# Editing a minibinder against a Prevotellaceae four-helix bundle protein

The target is a four-helix bundle protein from Prevotellaceae.

Target sequence: MNEITDDILKGASNNKKKVVKTTAQLPIFRDSSNLLFLLMKRMYHVPGKMVRTIDTAIHHADEIATAIAMANEFRGEERAYYLSVAIANIHVLNNMLSSFQIIGVASKKGRADGHLGDGGTKTPCGFSKGEVKDMKKLTLRILAQAIGWRDSVSRQGQAAQRKEGEV

Starting minibinder: MRKELIKAFKRKKRIILKDFAEKFAEIDDSDDSSEDKIKKLLKELFEILADVSKKLAKKLKKS

This is the structural model for those sequences.
């Protein structure tokens, strides 16, 4: 059963964030907020040497969630702009998550740098390989939704342009 | 002015996330009700973040 596809079809055309204030409204906003939370949750387990690295990842996740919230509140070119901001930050964060996996593997072979530690749960960034994999799946899901939303905005803009042209 | 409003919003979001991270850390994973507590906290978090984002958007549209 493909619940993710069903959720996208249900929520993609429905932008009723103002109507439903007591629950999460947009799947992409919930996903981006959850990603930000997962990074914040691990702050307690980060070695002091890795604090700046995790804070940078949190910054990009924060930019993603913020840009999605702004995209929801604007229309047309402004919406497309904020979606592009989200997409750029998704790519950066995904690259950082990939680095977390690579650093872990390298540390297993020969520990030399305290920042890079071993590849275990506690050493480079306090994430397990399973946690990194889950966060990468989440970033890719957010990316797909953001790209699809931006494409929809572009089609709507082109349709409006043809109507104004009267030709 | 837009940059200052967005900065204030991000600071508030970081505080909210820190508070929730502490609340999650207090949940006993061995407790039978732990999954229900996690679900309730996540739902509350999403609703608060959505509300804060809506307030920011209103201020940006007025300025």
């Amino acid at each position: 059963m493909n619940e993710i596809t069903d959720d996208i079809l249900k929520g993609a055309s429905n932008n009723k964030k103002k109507v439903v204030k007591t629950t999460a409204q947009l799947p992409i906003f919930r996903d981006s907020s959850n990603l930000l939370f997962l990074l914040m949750k691990r702050m307690y387990h980060v070695p002091g040497k890795m604090v700046r690295t995790i804070d940078t990842a949190i910054h990009h996740a924060d930019e993603i969630a913020t840009a999605i919230a702004m995209a929801n509140e604007f229309r047309g070119e402004e919406r497309a702009y904020y979606l592009s901001v989200a997409i750029a930050n998704i790519h950066v964060l995904n690259n950082m998550l990939s680095s977390f996996q690579i650093i872990g593997v390298a540390s297993k072979k020969g520990r030399a740098d305290g920042h890079l530690g071993d590849g275990g749960t506690k050493t480079p960034c306090g994430f397990s390989k399973g946690e990194v994999k889950d966060m990468k799946k989440l970033t890719l899901r957010i990316l797909a939704q953001a790209i699809g939303w931006r494409d929809s905005v572009s089609r709507q803009g082109q349709a409006a342009q043809r109507k104004e042209g009267e030709v | 002015m837009r940059k200052e409003l967005i900065k204030a919003f991000k600071r508030k979001k970081r505080i909210i996330l820190k508070d929730f991270a502490e609340k999650f850390a207090e949940i006993d994973d061995s407790d039978d009700s732990s999954e229900d507590k996690i679900k309730k906290l996540l739902k509350e978090l999403f609703e608060i973040l959505a509300d804060v984002s809506k307030k920011l958007a209103k201020k940006l549209k007025k300025s």

All structures and binding effects described here were computed, and none was measured.

## Design 1: R14Q

R14Q scored about level with the starting design. Arg14, in the binder's first helix, only grazed the target's His59, and glutamine did the same, although the pose shifted. A side chain so marginal to the interface could apparently give up its charge at little cost. The starting design remained the running best.

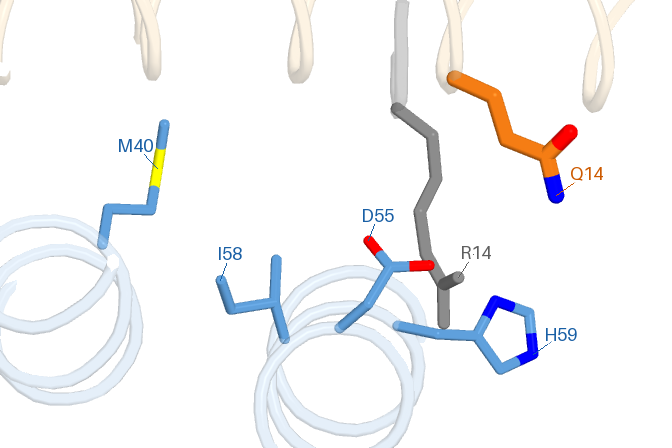
R14Q near the target's Met40, Asp55, Ile58 and His59, with the old side chain in gray, the new one in orange and target residues in blue. The close-ups each come from a single predicted structure, whose polar contacts are dashed; the text follows the consensus of the predictions, so the two can differ.

## Design 2: F9L

F9L was predicted to bind worse than the starting design and was dropped. Phe9, in the first helix, had packed against the target's Thr66, whereas the leucine variant could not be placed on the target with confidence. Leucine is still hydrophobic, so the reach or flat face of the ring may have been what mattered.

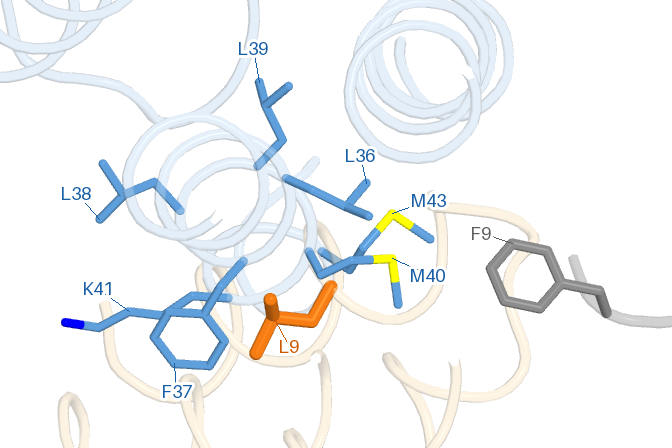
F9L laid onto the earlier pose, with the target's Leu36, Phe37, Met40 and neighboring residues.

## Design 3: K43V

The calculation disfavored K43V. Lys43, in the second helix, had no persistent contact with the target, yet valine left the binding mode uncertain. The contacts do not explain this, though a β-branched residue may have suited the helix less well. Lysine stayed.

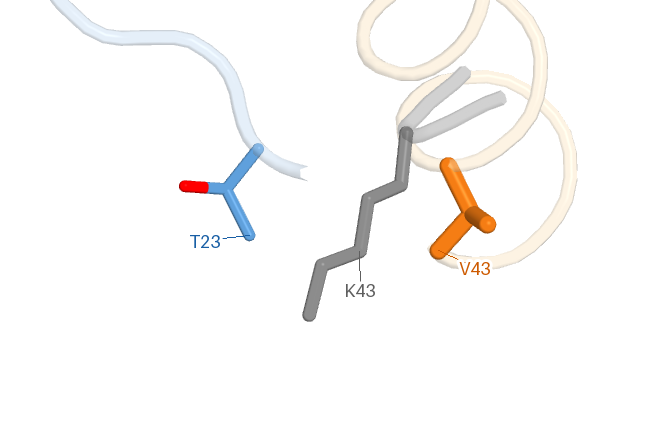
K43V laid onto the earlier pose, with the target's Thr23.

## Design 4: K18F

K18F scored below the starting design and was set aside. Lys18, in the first helix, had just brushed the target's Tyr44. A phenylalanine might in principle stack on that ring, but no reliable complex emerged. A bulky hydrophobic group was perhaps a poor fit for this peripheral position.

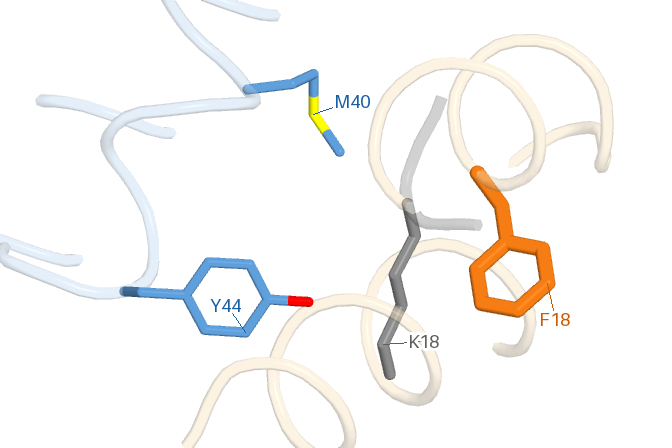
K18F laid onto the earlier pose, with the target's Met40 and Tyr44.

## Design 5: K61L

K61L was expected to reduce affinity and was not kept. Near the end of the second helix, Lys61 had hydrogen-bonded to the backbone of the target's Glu73 and packed on Phe74. Leucine offers a hydrophobic surface but no side-chain donor, and losing that bond may be why the variant had no well-defined pose.

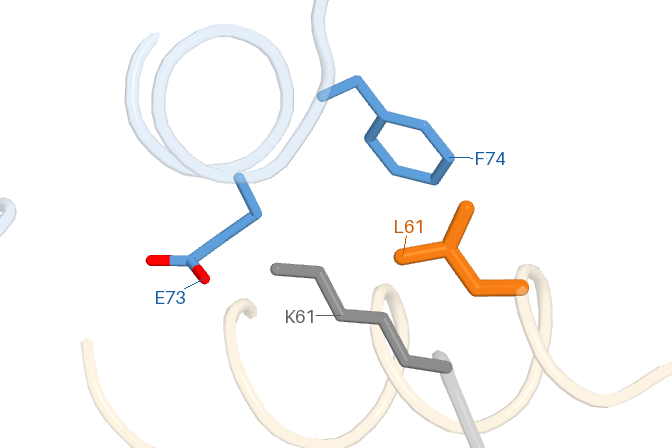
K61L beside the target's Glu73 and Phe74.

## Design 6: A21M

A21M was predicted to bind far better than the starting design and became the running best. Ala21, in the first helix, had scarcely reached the target's Met40 and Tyr44. Methionine packed on both and on Met43, where a target helix gives way to a loop. The pose shifted, and the binder's Ala50 picked up the target's Thr23. The long, flexible side chain probably filled hydrophobic space that a methyl group had left empty.

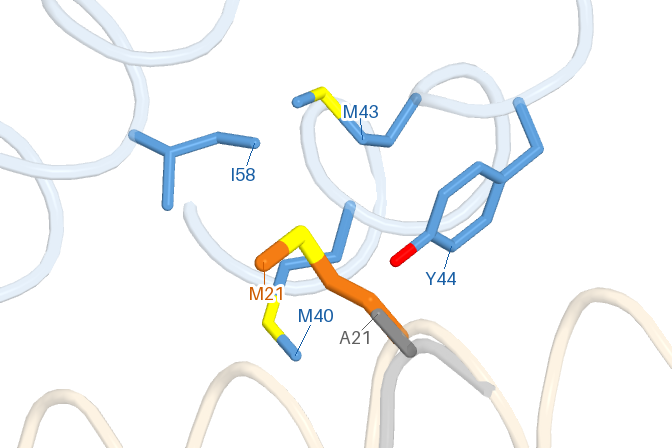
A21M with the target's Met40, Met43, Tyr44 and Ile58, the old binder laid onto the new pose.

## Design 7: S53R

S53R scored far below the running best and was discarded. Ser53, in the second helix, had rested against the target's Ala69, and with arginine there was no dependable pose. Serine against alanine implies a close approach of the two backbones, which likely left no room for a long, charged side chain.

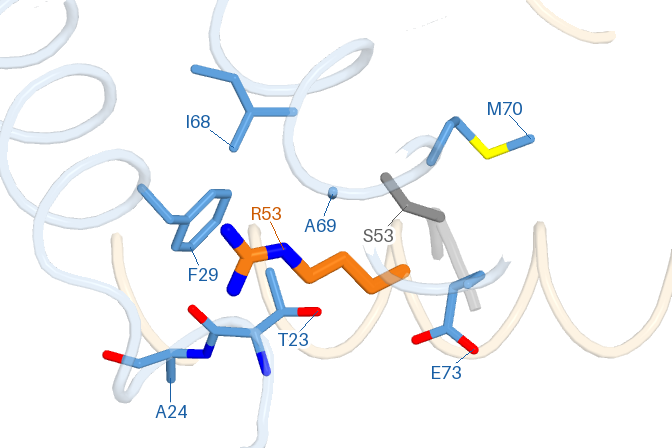
S53R laid onto the earlier pose, with the target's Phe29, Ala69, Met70, Glu73 and nearby residues.

## Design 8: L17R

The calculation strongly disfavored L17R. Leu17, in the first helix, had packed on the target's Met40 and Asp62. Despite the nearby acid, the arginine variant did not settle into a convincing complex. Trading the hydrophobic contact with Met40 for a charged group was the likely problem, and leucine was retained.

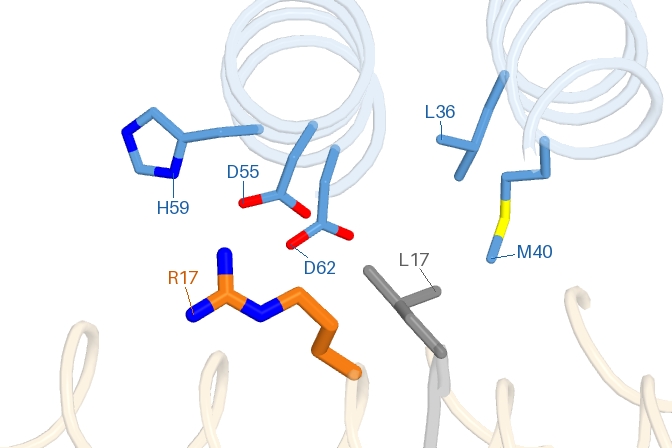
L17R among the target's Leu36, Met40, Asp55, His59 and Asp62.

## Design 9: L56Q

L56Q was expected to reduce affinity sharply and was not carried forward. Leu56, in the second helix, had lain against the target's Met70, while the glutamine variant's placement was uncertain. Glutamine is comparable in size, but its amide needs hydrogen-bond partners that a methionine supplies poorly, so this contact seemed to call for a nonpolar residue.

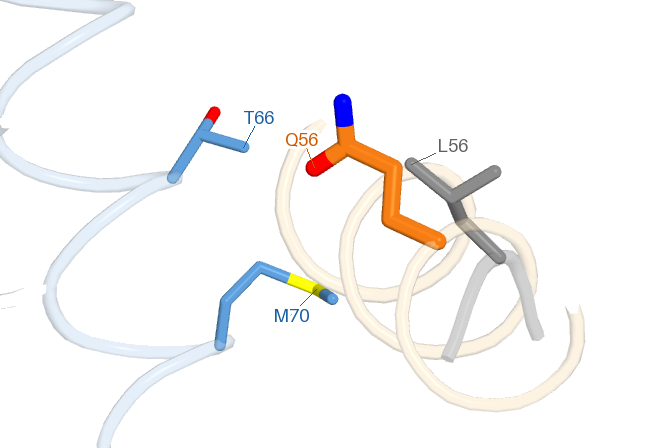
L56Q beside the target's Thr66 and Met70.

## Design 10: K13R

K13R was inferior by the score, leaving the A21M design as the running best. Lys13, in the first helix, had packed and formed a salt bridge with the target's Asp62, and hydrogen-bonded to Thr66. Arginine kept the salt bridge but lost the packing on Asp62, and it leaned on Thr66 without bonding to it. In this setting, the missing hydrogen bond may have been the cost.

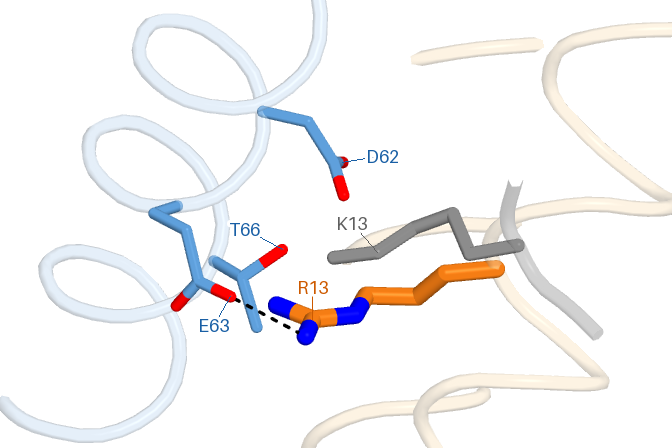
K13R with the target's Asp62, Glu63 and Thr66.

## Design 11: K54Q

K54Q left the predicted binding essentially unchanged and was not adopted. Lys54, in the second helix, had packed on the target's Glu73, and glutamine held that contact while also reaching Val19. Elsewhere, the binder's Phe24 met the target's Tyr44, and the binder's Leu49 met the target's Ser33. These additions brought no net gain, but the positive charge appeared dispensable.

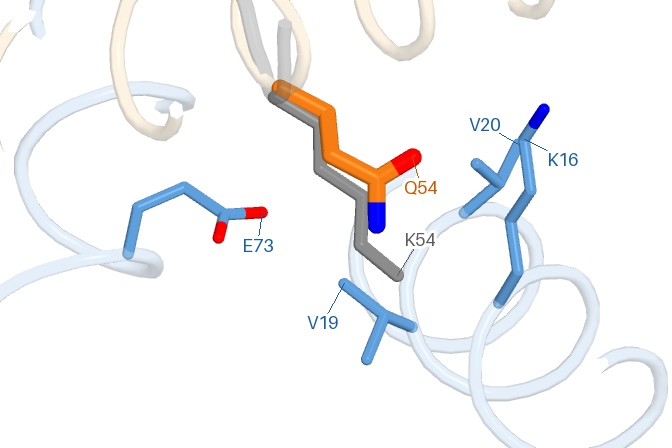
K54Q near the target's Lys16, Val19, Val20 and Glu73.

## Design 12: K54L

K54L was predicted to bind much worse than the running best, so lysine stayed. Leucine packed on the target's Glu73 just as lysine had, and the contacts alone do not account for the drop. Since glutamine was tolerated, the position may need a polar tip beside the carboxylate, which a branched hydrocarbon would shield from water without compensation.

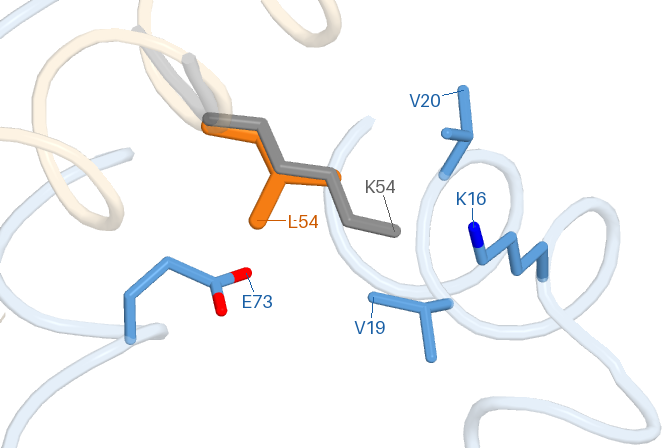
K54L near the target's Lys16, Val19, Val20 and Glu73.

## Design 13: L42E

L42E was favored by the calculation and joined A21M in the running best. Leu42, in the second helix, had packed on the target's Phe37, and glutamate did too, presumably through its methylene groups. The binder's Met21 gained the target's Ile58, and its Phe46 gained Ala24 and Phe29. Meanwhile the binder's Ala50 and Lys54 lost the target's Thr23 and Glu73, respectively. The benefit may have come from this reseating, or from adding an acid to a lysine-rich binder, but the contacts do not settle it.

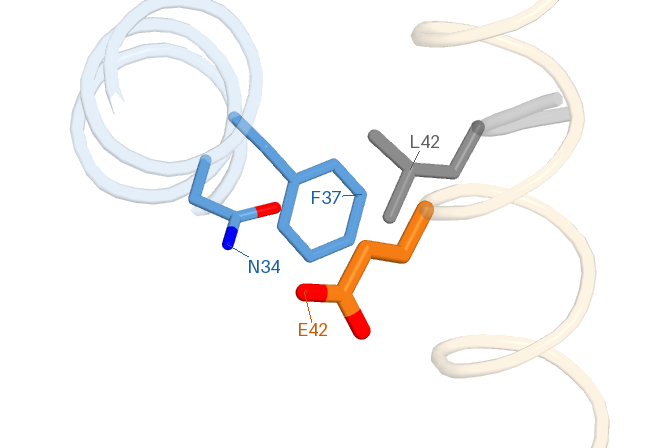
L42E beside the target's Asn34 and Phe37.

## Design 14: F46N

F46N was far inferior to the running best by the score and was dropped. Phe46, in the middle of the second helix, had covered the target's Ala24, Phe29, Arg30 and Ser33. With asparagine, no trustworthy pose remained. A short polar side chain probably could not fill this broad, partly hydrophobic patch, and asparagine is also a weak helix former.

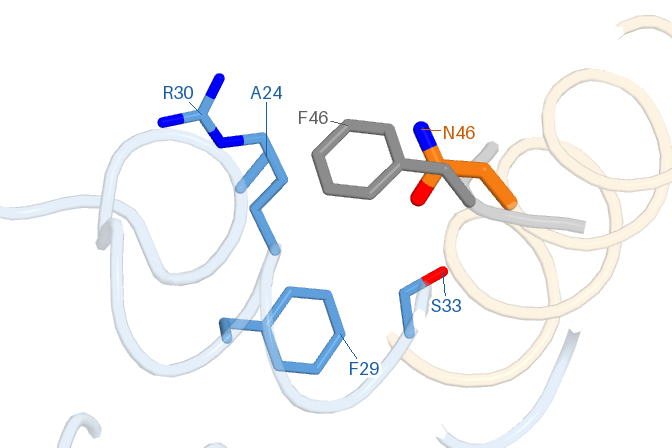
F46N laid onto the earlier pose, with the target's Ala24, Phe29, Arg30 and Ser33.

## Design 15: F46M

F46M was expected to enhance affinity and was added to the running best. Methionine packed on the same target residues as phenylalanine: Ala24, Phe29, Arg30 and Ser33. Together with the asparagine result, this suggested a need for hydrophobic bulk but not for an aromatic ring. A flexible chain may have followed the surface more closely, though the unchanged partners do not show that.

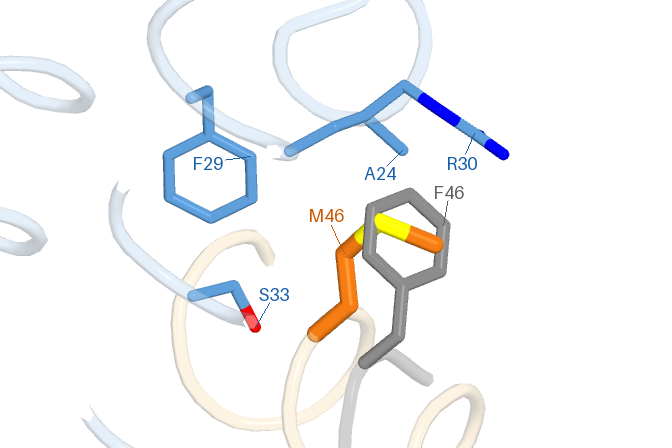
F46M against the target's Ala24, Phe29, Arg30 and Ser33.

## Design 16: K13R

K13R, now made in a binder carrying L42E and F46M as well as A21M, scored above the running best and was kept. Arginine again lost lysine's packing on the target's Asp62, but this time it preserved both the salt bridge to Asp62 and the hydrogen bond to Thr66.

Farther away, the binder's Glu42 formed a salt bridge with the target's Lys41, and the binder's Glu22 and Met46 gained packing on the target's Tyr44 and Phe37, respectively. The binder's Phe20 lost the target's Met40, and its Phe24 lost Phe37 and Tyr44. The contrast with design 10 suggests that arginine paid off only when the surrounding interface let it engage both Asp62 and Thr66 through polar bonds.

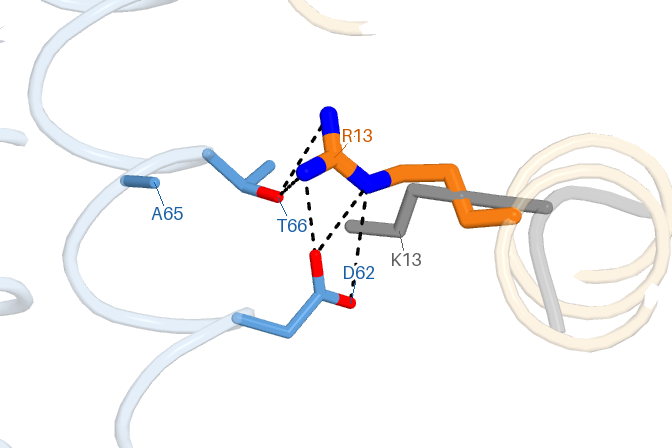
K13R with the target's Asp62, Ala65 and Thr66.

## Design 17: S53R

S53R, repeated on the updated running best, was heavily disfavored by the calculation. The binder's Ser53 now made only glancing contact with the target's Thr66, Ala69 and Met70, yet arginine once more left the pose unresolved. Light contact evidently need not mean spare room, and serine was kept.

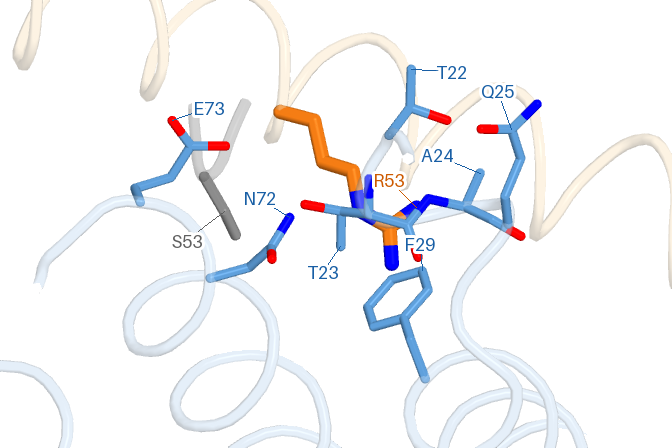
S53R laid onto the earlier pose, with the target's Thr23, Phe29, Asn72, Glu73 and nearby residues.

## Design 18: L17R

L17R was predicted to bind far worse than the current running best and was not retained. In place of leucine's packing on the target's Met40 and Asp62, arginine formed a salt bridge with Asp55, and the pose shifted. The binder's Lys12 took over the bonds to the target's Asp62 and Thr66 from the binder's Arg13, and also packed on Thr66. The binder's Met21 came off the target's Met40. The new ion pair apparently could not repay the loss of hydrophobic packing there.

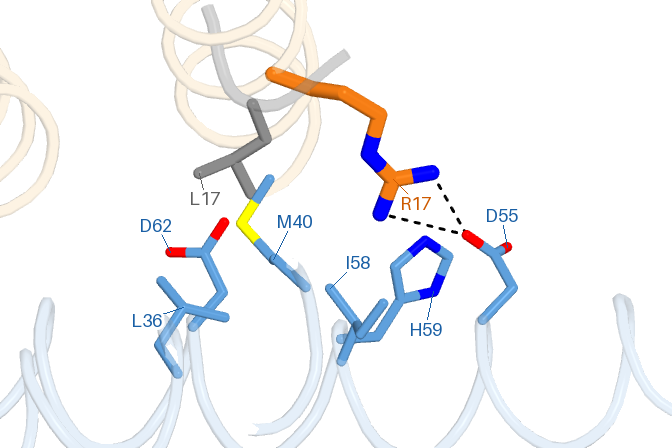
L17R among the target's Leu36, Met40, Asp55, Ile58, His59 and Asp62.

## The final design

The best design overall was design 16, which combined A21M, L42E, F46M and K13R. It scored far above the starting design, and its interface was predicted with confidence.

Final sequence: MRKELIKAFKRKRRIILKDFMEKFAEIDDSDDSSEDKIKKLEKELMEILADVSKKLAKKLKKS

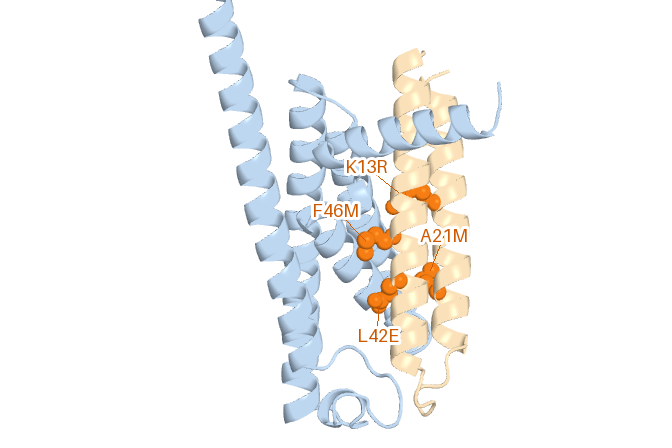
The final complex, with the target in pale blue, the binder in pale orange and the side chains that differ from the start as orange spheres.

## What this target wants from a binder

The predictions favored hydrophobic cover for the target's Met40 and Met43, provided by the binder's Leu17 and Met21, with the largest gain coming from methionine at position 21. They also favored a long nonpolar residue at binder position 46 against the target's Phe29, Arg30, Ser33 and Phe37, where methionine outscored phenylalanine. The binder's Leu56 on the target's Met70, and its Phe9 on Thr66, each did better than the replacement tried.

Polar contacts accompanied this packing. At binder position 13, the calculation favored a basic side chain bonding to both Asp62 and Thr66 of the target, with arginine preferred only once L42E and F46M were present. The binder's Glu42 suited the target's Phe37 and Lys41, and its Lys61 suited the backbone of Glu73. Binder position 54 accepted a long polar residue, either lysine or glutamine, while position 53 did best left small.

The predictions argued against arginine at binder positions 17 and 53, polar amides at 46 and 56, and hydrophobic replacements for the lysines at 18, 43, 54 and 61. Overall, they favored filling the target's nonpolar patches with flexible hydrophobic side chains while keeping the surrounding positions polar.